# Side-chain edits in a minibinder against Ktr system potassium uptake protein A

The site on bacterial Ktr system potassium uptake protein A posed a mixed chemical problem: a binder had to cover nonpolar side chains on a largely helical surface while accommodating the glutamates and arginines among them. All structures here were predicted, and every binding outcome was computed from them rather than measured.

Target sequence: MEQQIMIVGLGQFGMSLARTLSEKGAEVLAIDVRKDLVEEAAGFVTEALVMDATDEQQLSRLQPAKRDVVVCAIGEESRESSIVCTALLRQMGAPLVIARANQQMHERILRLVGAHQVINPEKEFGKRFAQRLIYRDVFPQTTLGDDLQLNEIRVQPGMVGKSLVDLALPKRFGVMVAAIRRSHDGRLVQPSPGEALKEGDHLVIVSEESAIPNLLKGV

Starting binder, 69 residues: RTRALKIILKNMVEEIVETDGNPEVSLDEVVRIFKDLLINIFGFSPSEAELFVRENEPDIRSIIKERRR

Predicted complex (target, then binder):
């Protein structure tokens, strides 16, 4: 069964989201007041409508309660419309309302009017991009919980020729290696504890954020 | 616009009261946050925000009383 996803707001974030979800086989209903953006989305989404999503009667007709996910992707250009639309979607019984925020006050208000999740793509990207600028050998992947991250790091010169047993990464640095990406074919493989690490390989690691600089310095 | 603002107010009261399951939420906190929203996002003057809140205070009190039972 394909997910049914409603996306309100087709600025850069909303349009990219709509395109990517459609490419992955979701049924997407895309909405914006701007006709040119709706026409662009119509080329790849299931349905695209020119509509003012702050109009309760028009929005209700789209049956938000029957969608799997509703995303309010309205950005900084109309914080008022973002808040109104989010409140209406929640009142209409949408089971998962995700709203885009552009600043902390906006995020707090969106949660208060009923958003189940609030995202801030610029803030989230900025944090990950800063890590790339500071730690060039670290490729951030995801957060697993409040304290744990999944990251991919390039094998450091001090690791080359040593096994995971030799390096004792869990005891020395609080780092667990979940997989190794081989340089010669790019494949992810399960770590072999006794096998020597090679230049060009990447380690996929689970750790707290603070463990990464310690690891990079200590090997 | 007025109808949308009343929906927002109702949602805010309900979310503040129910966010932790059985929270006690002061009327003052709800009123403060909603006034800030009216002024900073919806362009109300402070006196307009105060009037709107006062006109809707009975509804706020009713929601809070019902949730505190």
């Amino acid at each position: 069964m394909e997910q049914q996803i409603m996306i309100v707001g087709l600025g850069q974030f909303g349009m990219s989201l709509a395109r990517t979800l459609s490419e992955k086989g979701a049924e997407v209903l895309a909405i914006d007041v701007r006709k040119d953006l709706v026409e662009e989305a119509a080329g790849f989404v299931t349905e695209a409508l020119v509509m003012d999503a702050t109009d309760e009667q028009q929005l209700s007709r789209l049956q938000p309660a029957k969608r799997d996910v509703v995303v309010c992707a309205i950005g900084e250009e109309s914080r008022e419309s973002s808040i109104v639309c989010t409140a209406l979607l929640r009142q209409m019984g949408a089971p998962l309302v995700i709203a885009r925020a552009n600043q902390q006050m906006h995020e707090r208000i969106l949660r208060l009017v009923g958003a189940h999740q609030v995202i801030n793509p610029e803030k989230e990207f900025g944090k990950r991009f800063a890590q790339r600028l500071i730690y060039r050998d670290v490729f951030p992947q995801t957060t697993l919980g409040d304290d744990l991250q999944l990251n991919e790091i390039r094998v450091q010169p001090g690791m080359v020729g040593k096994s995971l047993v030799d390096l004792a990464l869990p005891k020395r640095f609080g780092v667990m290696v979940a997989a190794i990406r081989r340089s010669h074919d790019g494949r992810l493989v399960q770590p072999s504890p006794g096998e020597a690490l090679k230049e060009g390989d990447h380690l996929v690691i689970v750790s707290e954020e603070s463990a990464i600089p310690n690891l990079l310095k200590g090997v | 616009r007025t109808r949308a603002l009343k929906i927002i107010l109702k949602n805010m009261v309900e979310e503040i009261v129910e966010t932790d399951g059985n929270p006690e939420v002061s009327l003052d906190e709800v009123v403060r946050i909603f006034k800030d929203l009216l002024i900073n996002i919806f362009g109300f003057s402070p006196s307009e925000a105060e009037l709107f809140v006062r006109e809707n205070e009975p509804d706020i009190r009713s929601i809070i009383k019902e949730r505190r039972r």

Each variant was made by editing the running best, initially the starting binder, and was compared with it.

## The nonpolar patch around target I83 and V113

I to M at position 8, with N to D at position 11, sent computed binding sharply down. On binder helix 1, I8 had rested against target I83, V84 and V113, while N11 had hydrogen-bonded to the backbone of target A87 and V113. The variant could not be placed reliably, and the effects of the two edits could not be separated.

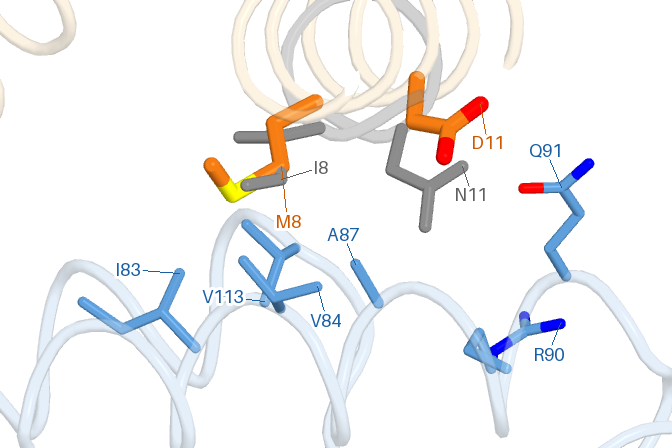
I to M at position 8 and N to D at position 11, with old side chains gray, new ones orange, and target residues, including I83, A87 and V113, blue. Throughout, dashed lines are the polar contacts of just the one model drawn; the description keeps to bonds found in a majority of the models.

M to Y at position 12 ranked far lower. The flexible helix 1 methionine had lain against target L112 and V113. Tyrosine gave no dependable binding geometry, perhaps because its rigid ring fitted poorly there.

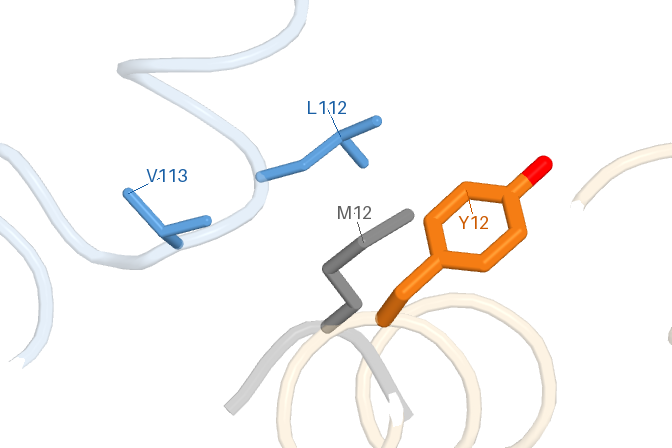
M to Y at position 12, with target L112 and V113.

L to V at position 37 left computed binding about level and was not kept. On binder helix 2, leucine had touched target I83 and I109, whereas the shorter valine reached only I109. The contact with I83 therefore appeared dispensable.

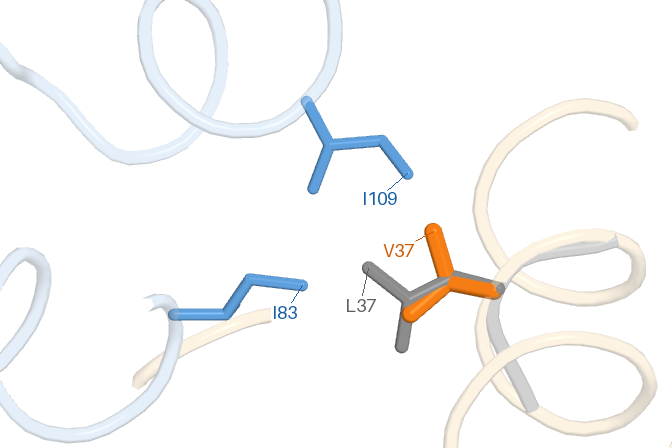
L to V at position 37, with target I83 and I109.

## Helix 1 and neighboring helix 2 positions

For I to R at position 7, the predicted effect was negative. Binder I7 had contacted target A87 and Q91, and with arginine the placement became uncertain. A long, charged side chain probably suited this spot less than a compact nonpolar one.

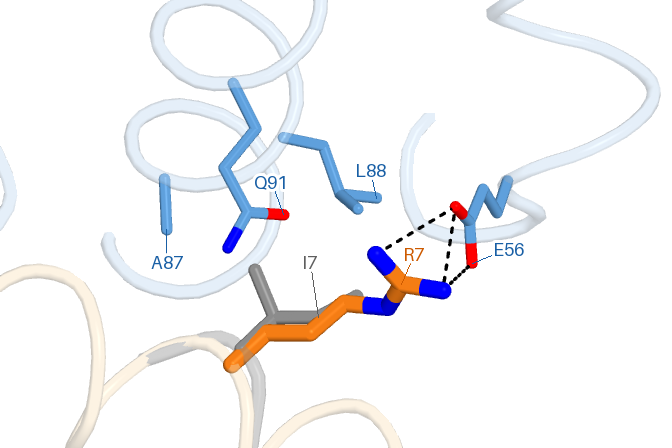
I to R at position 7, with target A87, L88 and Q91.

E to R at position 15 ranked higher and became the running best. The glutamate had formed a salt bridge with target R90 and touched target L112 and G114. Arginine retained the L112 contact but put positive charge near R90, and binder R32 now lay close to target R108. These apparently repulsive pairings did not explain the gain.

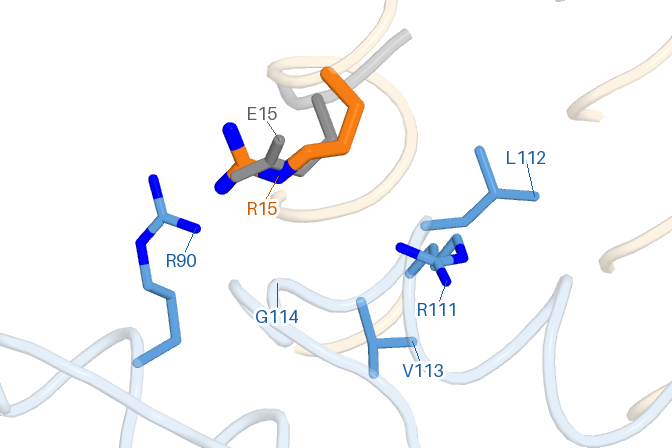
E to R at position 15, with target R90, L112 and G114.

M to W at position 12 was predicted to destabilize the complex greatly. Methionine's contacts with target L112 and V113 gave way to an unresolved arrangement. As with tyrosine, a bulky ring seemed a poor substitute for a pliable chain.

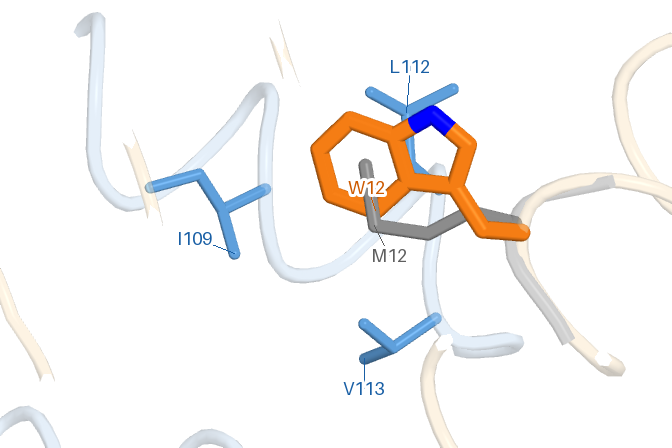
M to W at position 12, with target I109, L112 and V113.

L to F at position 37 ranked far lower. Leucine had fitted against target I83 and I109, but phenylalanine yielded no trustworthy complex. Given the tolerance for valine, space here was probably limited.

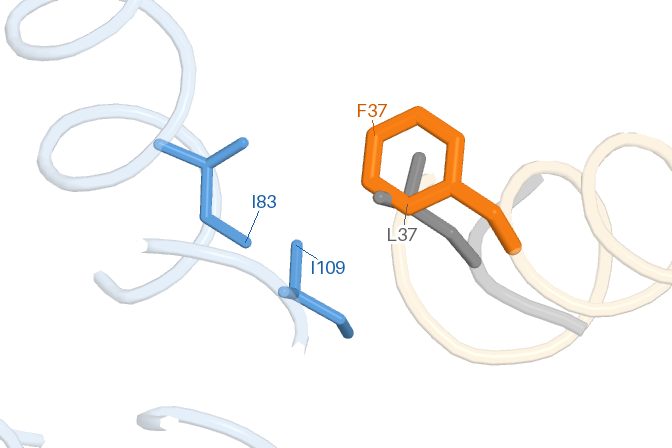
L to F at position 37, with target I83 and I109.

## Charged neighbors and the target backbone

R to H at position 32 had an essentially neutral predicted effect and was not retained. The helix 2 arginine had sat near target R108, while histidine made no persistent contact. That pairing of like charges apparently cost little.

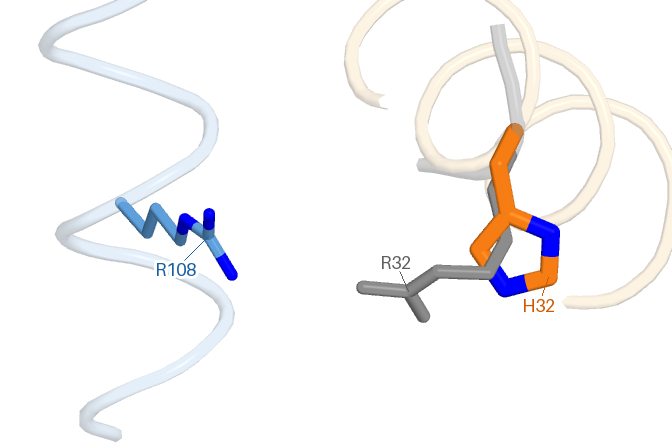
R to H at position 32, with target R108.

With R to T at position 15 and F to R at position 42, computed binding went down. Binder R15 had touched target L112 near R90, and binder F42 had covered target E80 and V84. The variant's position was uncertain. Losing the aromatic contact was a plausible cause, but neither edit was isolated.

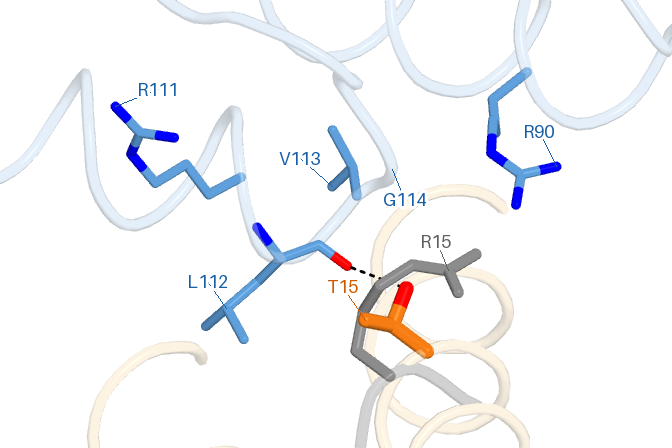
R to T at position 15, with target R90 and L112.

R to H at position 3, combined with N to D at position 11, ranked far lower. Binder R3 had formed a salt bridge with target E56, and binder N11 had bonded to the target backbone; no reliable model emerged after the edits. Aspartate cannot donate hydrogen bonds as asparagine does, which may have hurt both variants carrying it, although it was never tested alone.

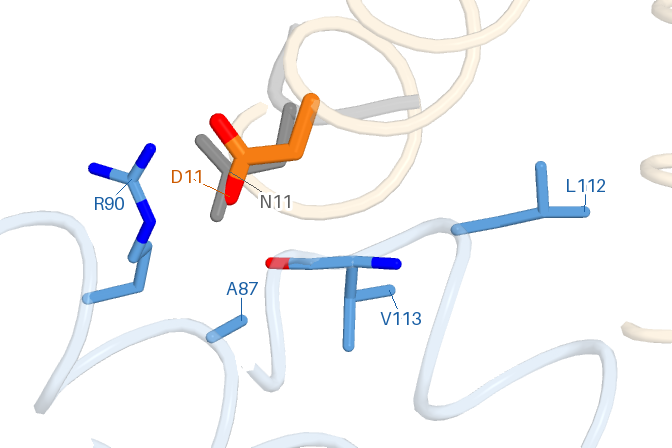
N to D at position 11, with target A87, R90 and V113.

N to S at position 11 had a negative predicted effect. Serine still touched target V113 but lost the hydrogen bonds to the backbone of A87 and V113, probably because it was too short to bridge them. Binder I7 also shifted from target Q91 to L88.

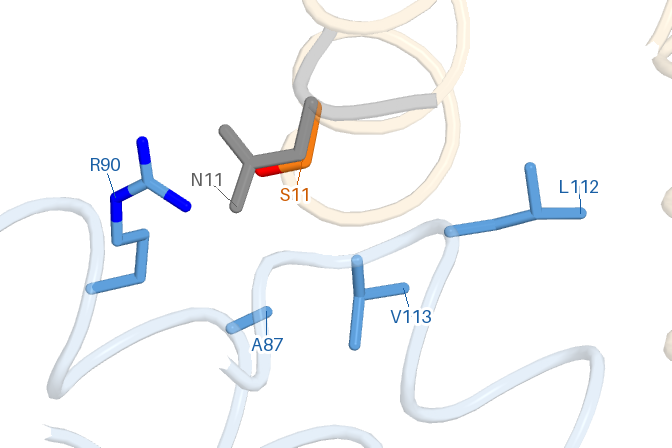
N to S at position 11, with target A87 and V113.

## The contact face of helix 2

I to P at position 33 ranked about the same and was not kept. Isoleucine had leaned on target L112, which proline only grazed. Binder A4 and I8 lost contact with target V84 and I83, respectively, and binder N11 lost its hydrogen bond to target A87. The contacts did not explain this tolerance, particularly for a residue that tends to disrupt helices.

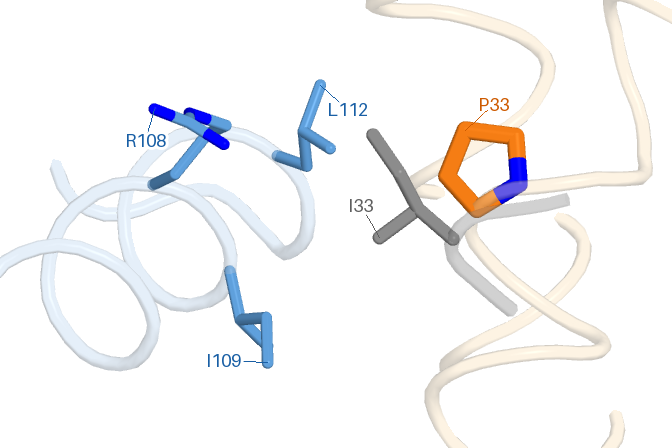
I to P at position 33, with target R108, I109 and L112.

I to W at position 33 was predicted to destabilize the complex. The side chain exchanged target L112 for M105 and R108, and binder R32 was no longer near R108. Since proline had nearly lost L112 without penalty, tryptophan's bulk seemed the likelier problem.

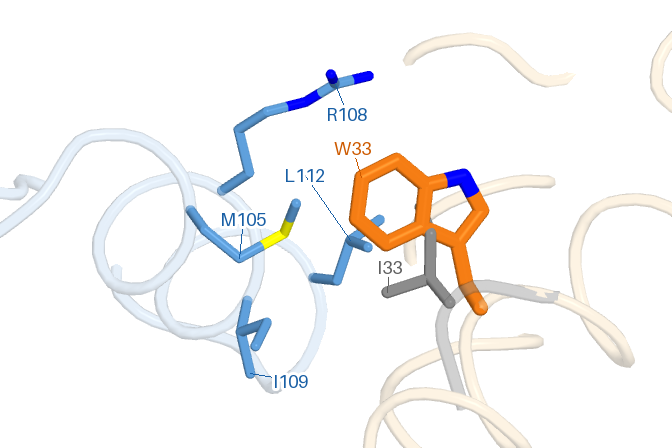
I to W at position 33, with target M105, R108 and L112.

L to V at position 37, tried again, ranked higher and was carried forward. As before, valine kept target I109 and gave up I83. The binder now carried R15, so the edit's value may have depended on its background, but the local contacts did not account for the difference.

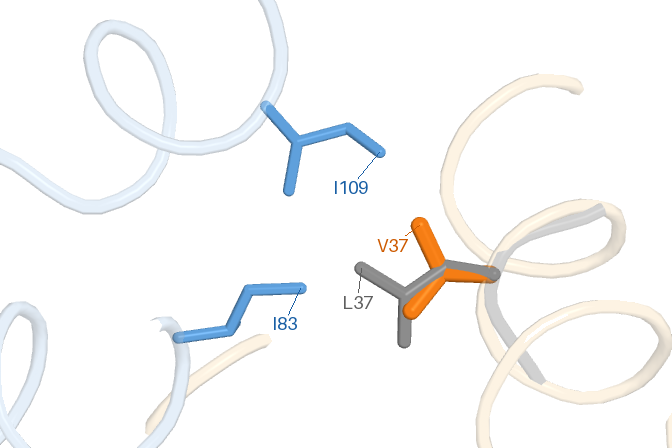
L to V at position 37, shown beside target I83 and I109.

D to Y at position 36, with I to V at position 41, sent computed binding sharply up, and both edits entered the running best. Aspartate had made no lasting contact, whereas tyrosine lay against target M105 and I109. Valine kept isoleucine's contacts with target E80 and I83 and added R79, while binder I8 lost target V84. Broader nonpolar coverage plausibly helped, though neither edit could be credited alone.

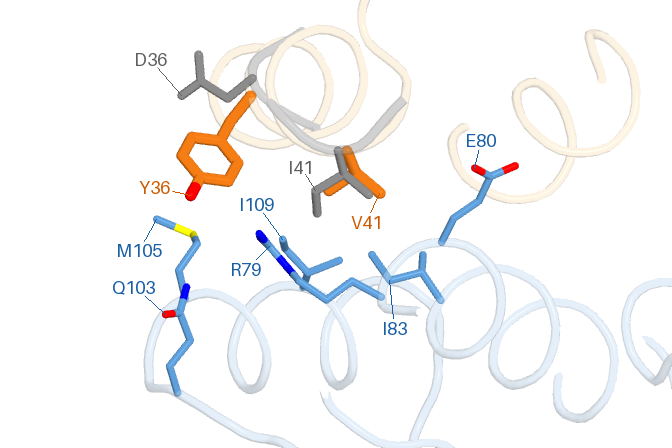
D to Y at position 36 and I to V at position 41, with target R79, E80, I83, M105 and I109.

## The N-terminal end and middle of helix 1

A to R at position 4 left computed binding essentially unchanged and was not adopted. Arginine preserved alanine's contact with target V84, and added hydrogen bonds to target T54, including its backbone, and a salt bridge with target E80. The cost of desolvating and ordering arginine may have offset these gains.

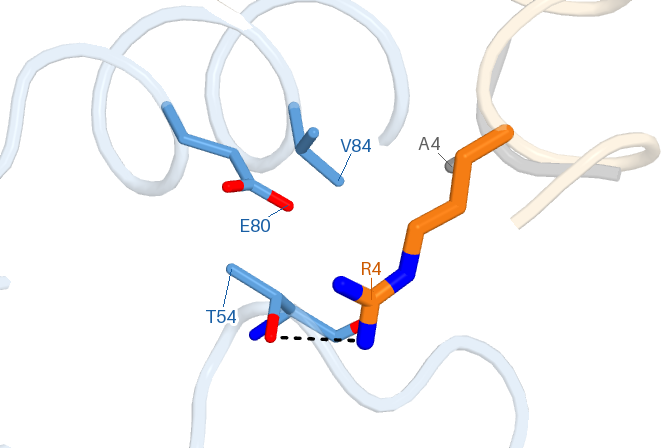
A to R at position 4, with target T54, E80 and V84.

R to E at position 3 ranked lower. The salt bridge with target E56 disappeared, and glutamate found no consistent partner, suggesting that positive charge was useful here. Binder I33 also lost a contact with target R108.

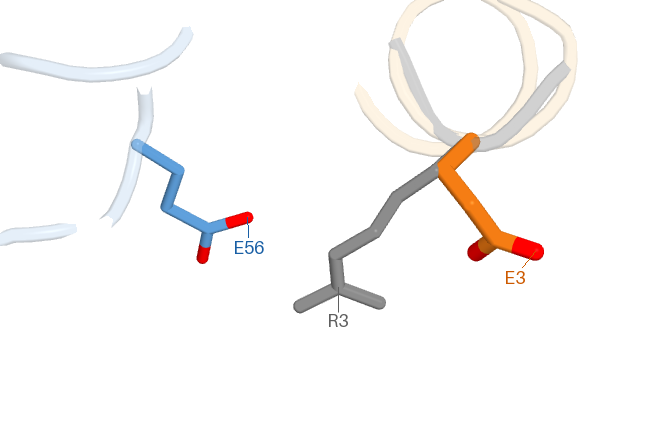
R to E at position 3, with target E56.

For M to G at position 12, the predicted effect was strongly negative. Glycine removed the side chain that had covered target L112 and V113, and no reliable placement remained. Both lost nonpolar contact and a less stable helix could have contributed.

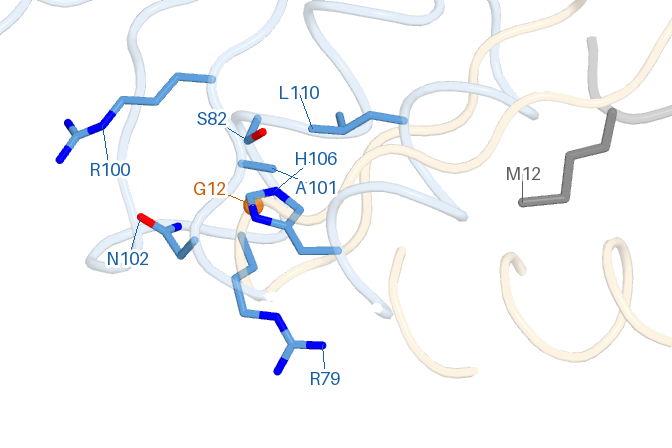
M to G at position 12, overlaid on the earlier design's pose, with target residues including R79, S82, H106 and L110.

## The interface as a whole

The best design overall ranked far higher than the start and had a confidently predicted interface. It carried E to R at position 15, D to Y at position 36, L to V at position 37 and I to V at position 41.

Final binder: RTRALKIILKNMVERIVETDGNPEVSLDEVVRIFKYVLINVFGFSPSEAELFVRENEPDIRSIIKERRR

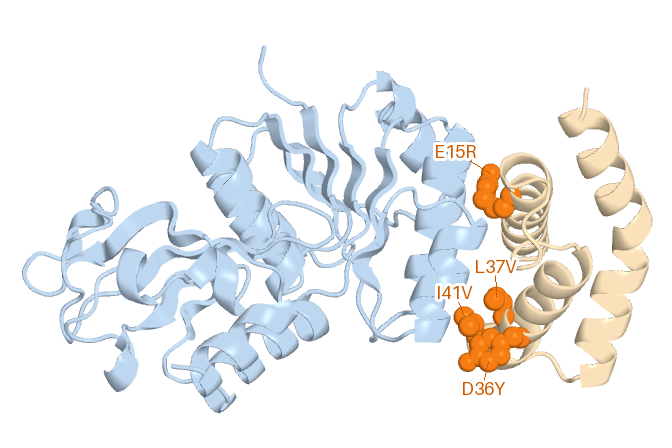
The final complex, with the target pale blue, the binder pale orange and side chains differing from the start as orange spheres.

On binder helix 1, the predictions favored nonpolar I7, I8 and M12 against target A87, I83, L112 and V113, with methionine preferred over tyrosine, tryptophan or glycine. They also favored an amide at position 11 for bonding to the target backbone, and arginine at position 3 opposite target E56. Arginine outranked glutamate at position 15. In the final model it hydrogen-bonded to the backbone of target L112, while binder E18 paired with target R90.

On binder helix 2, the predictions favored compact V37 against target I109, and Y36 together with V41, reaching target M105 and I83, respectively. Binder F42 remained against target E80 and V84. The predictions argued against large rings at binder positions 12, 33 and 37, arginine at 7, serine at 11 and glutamate at 3.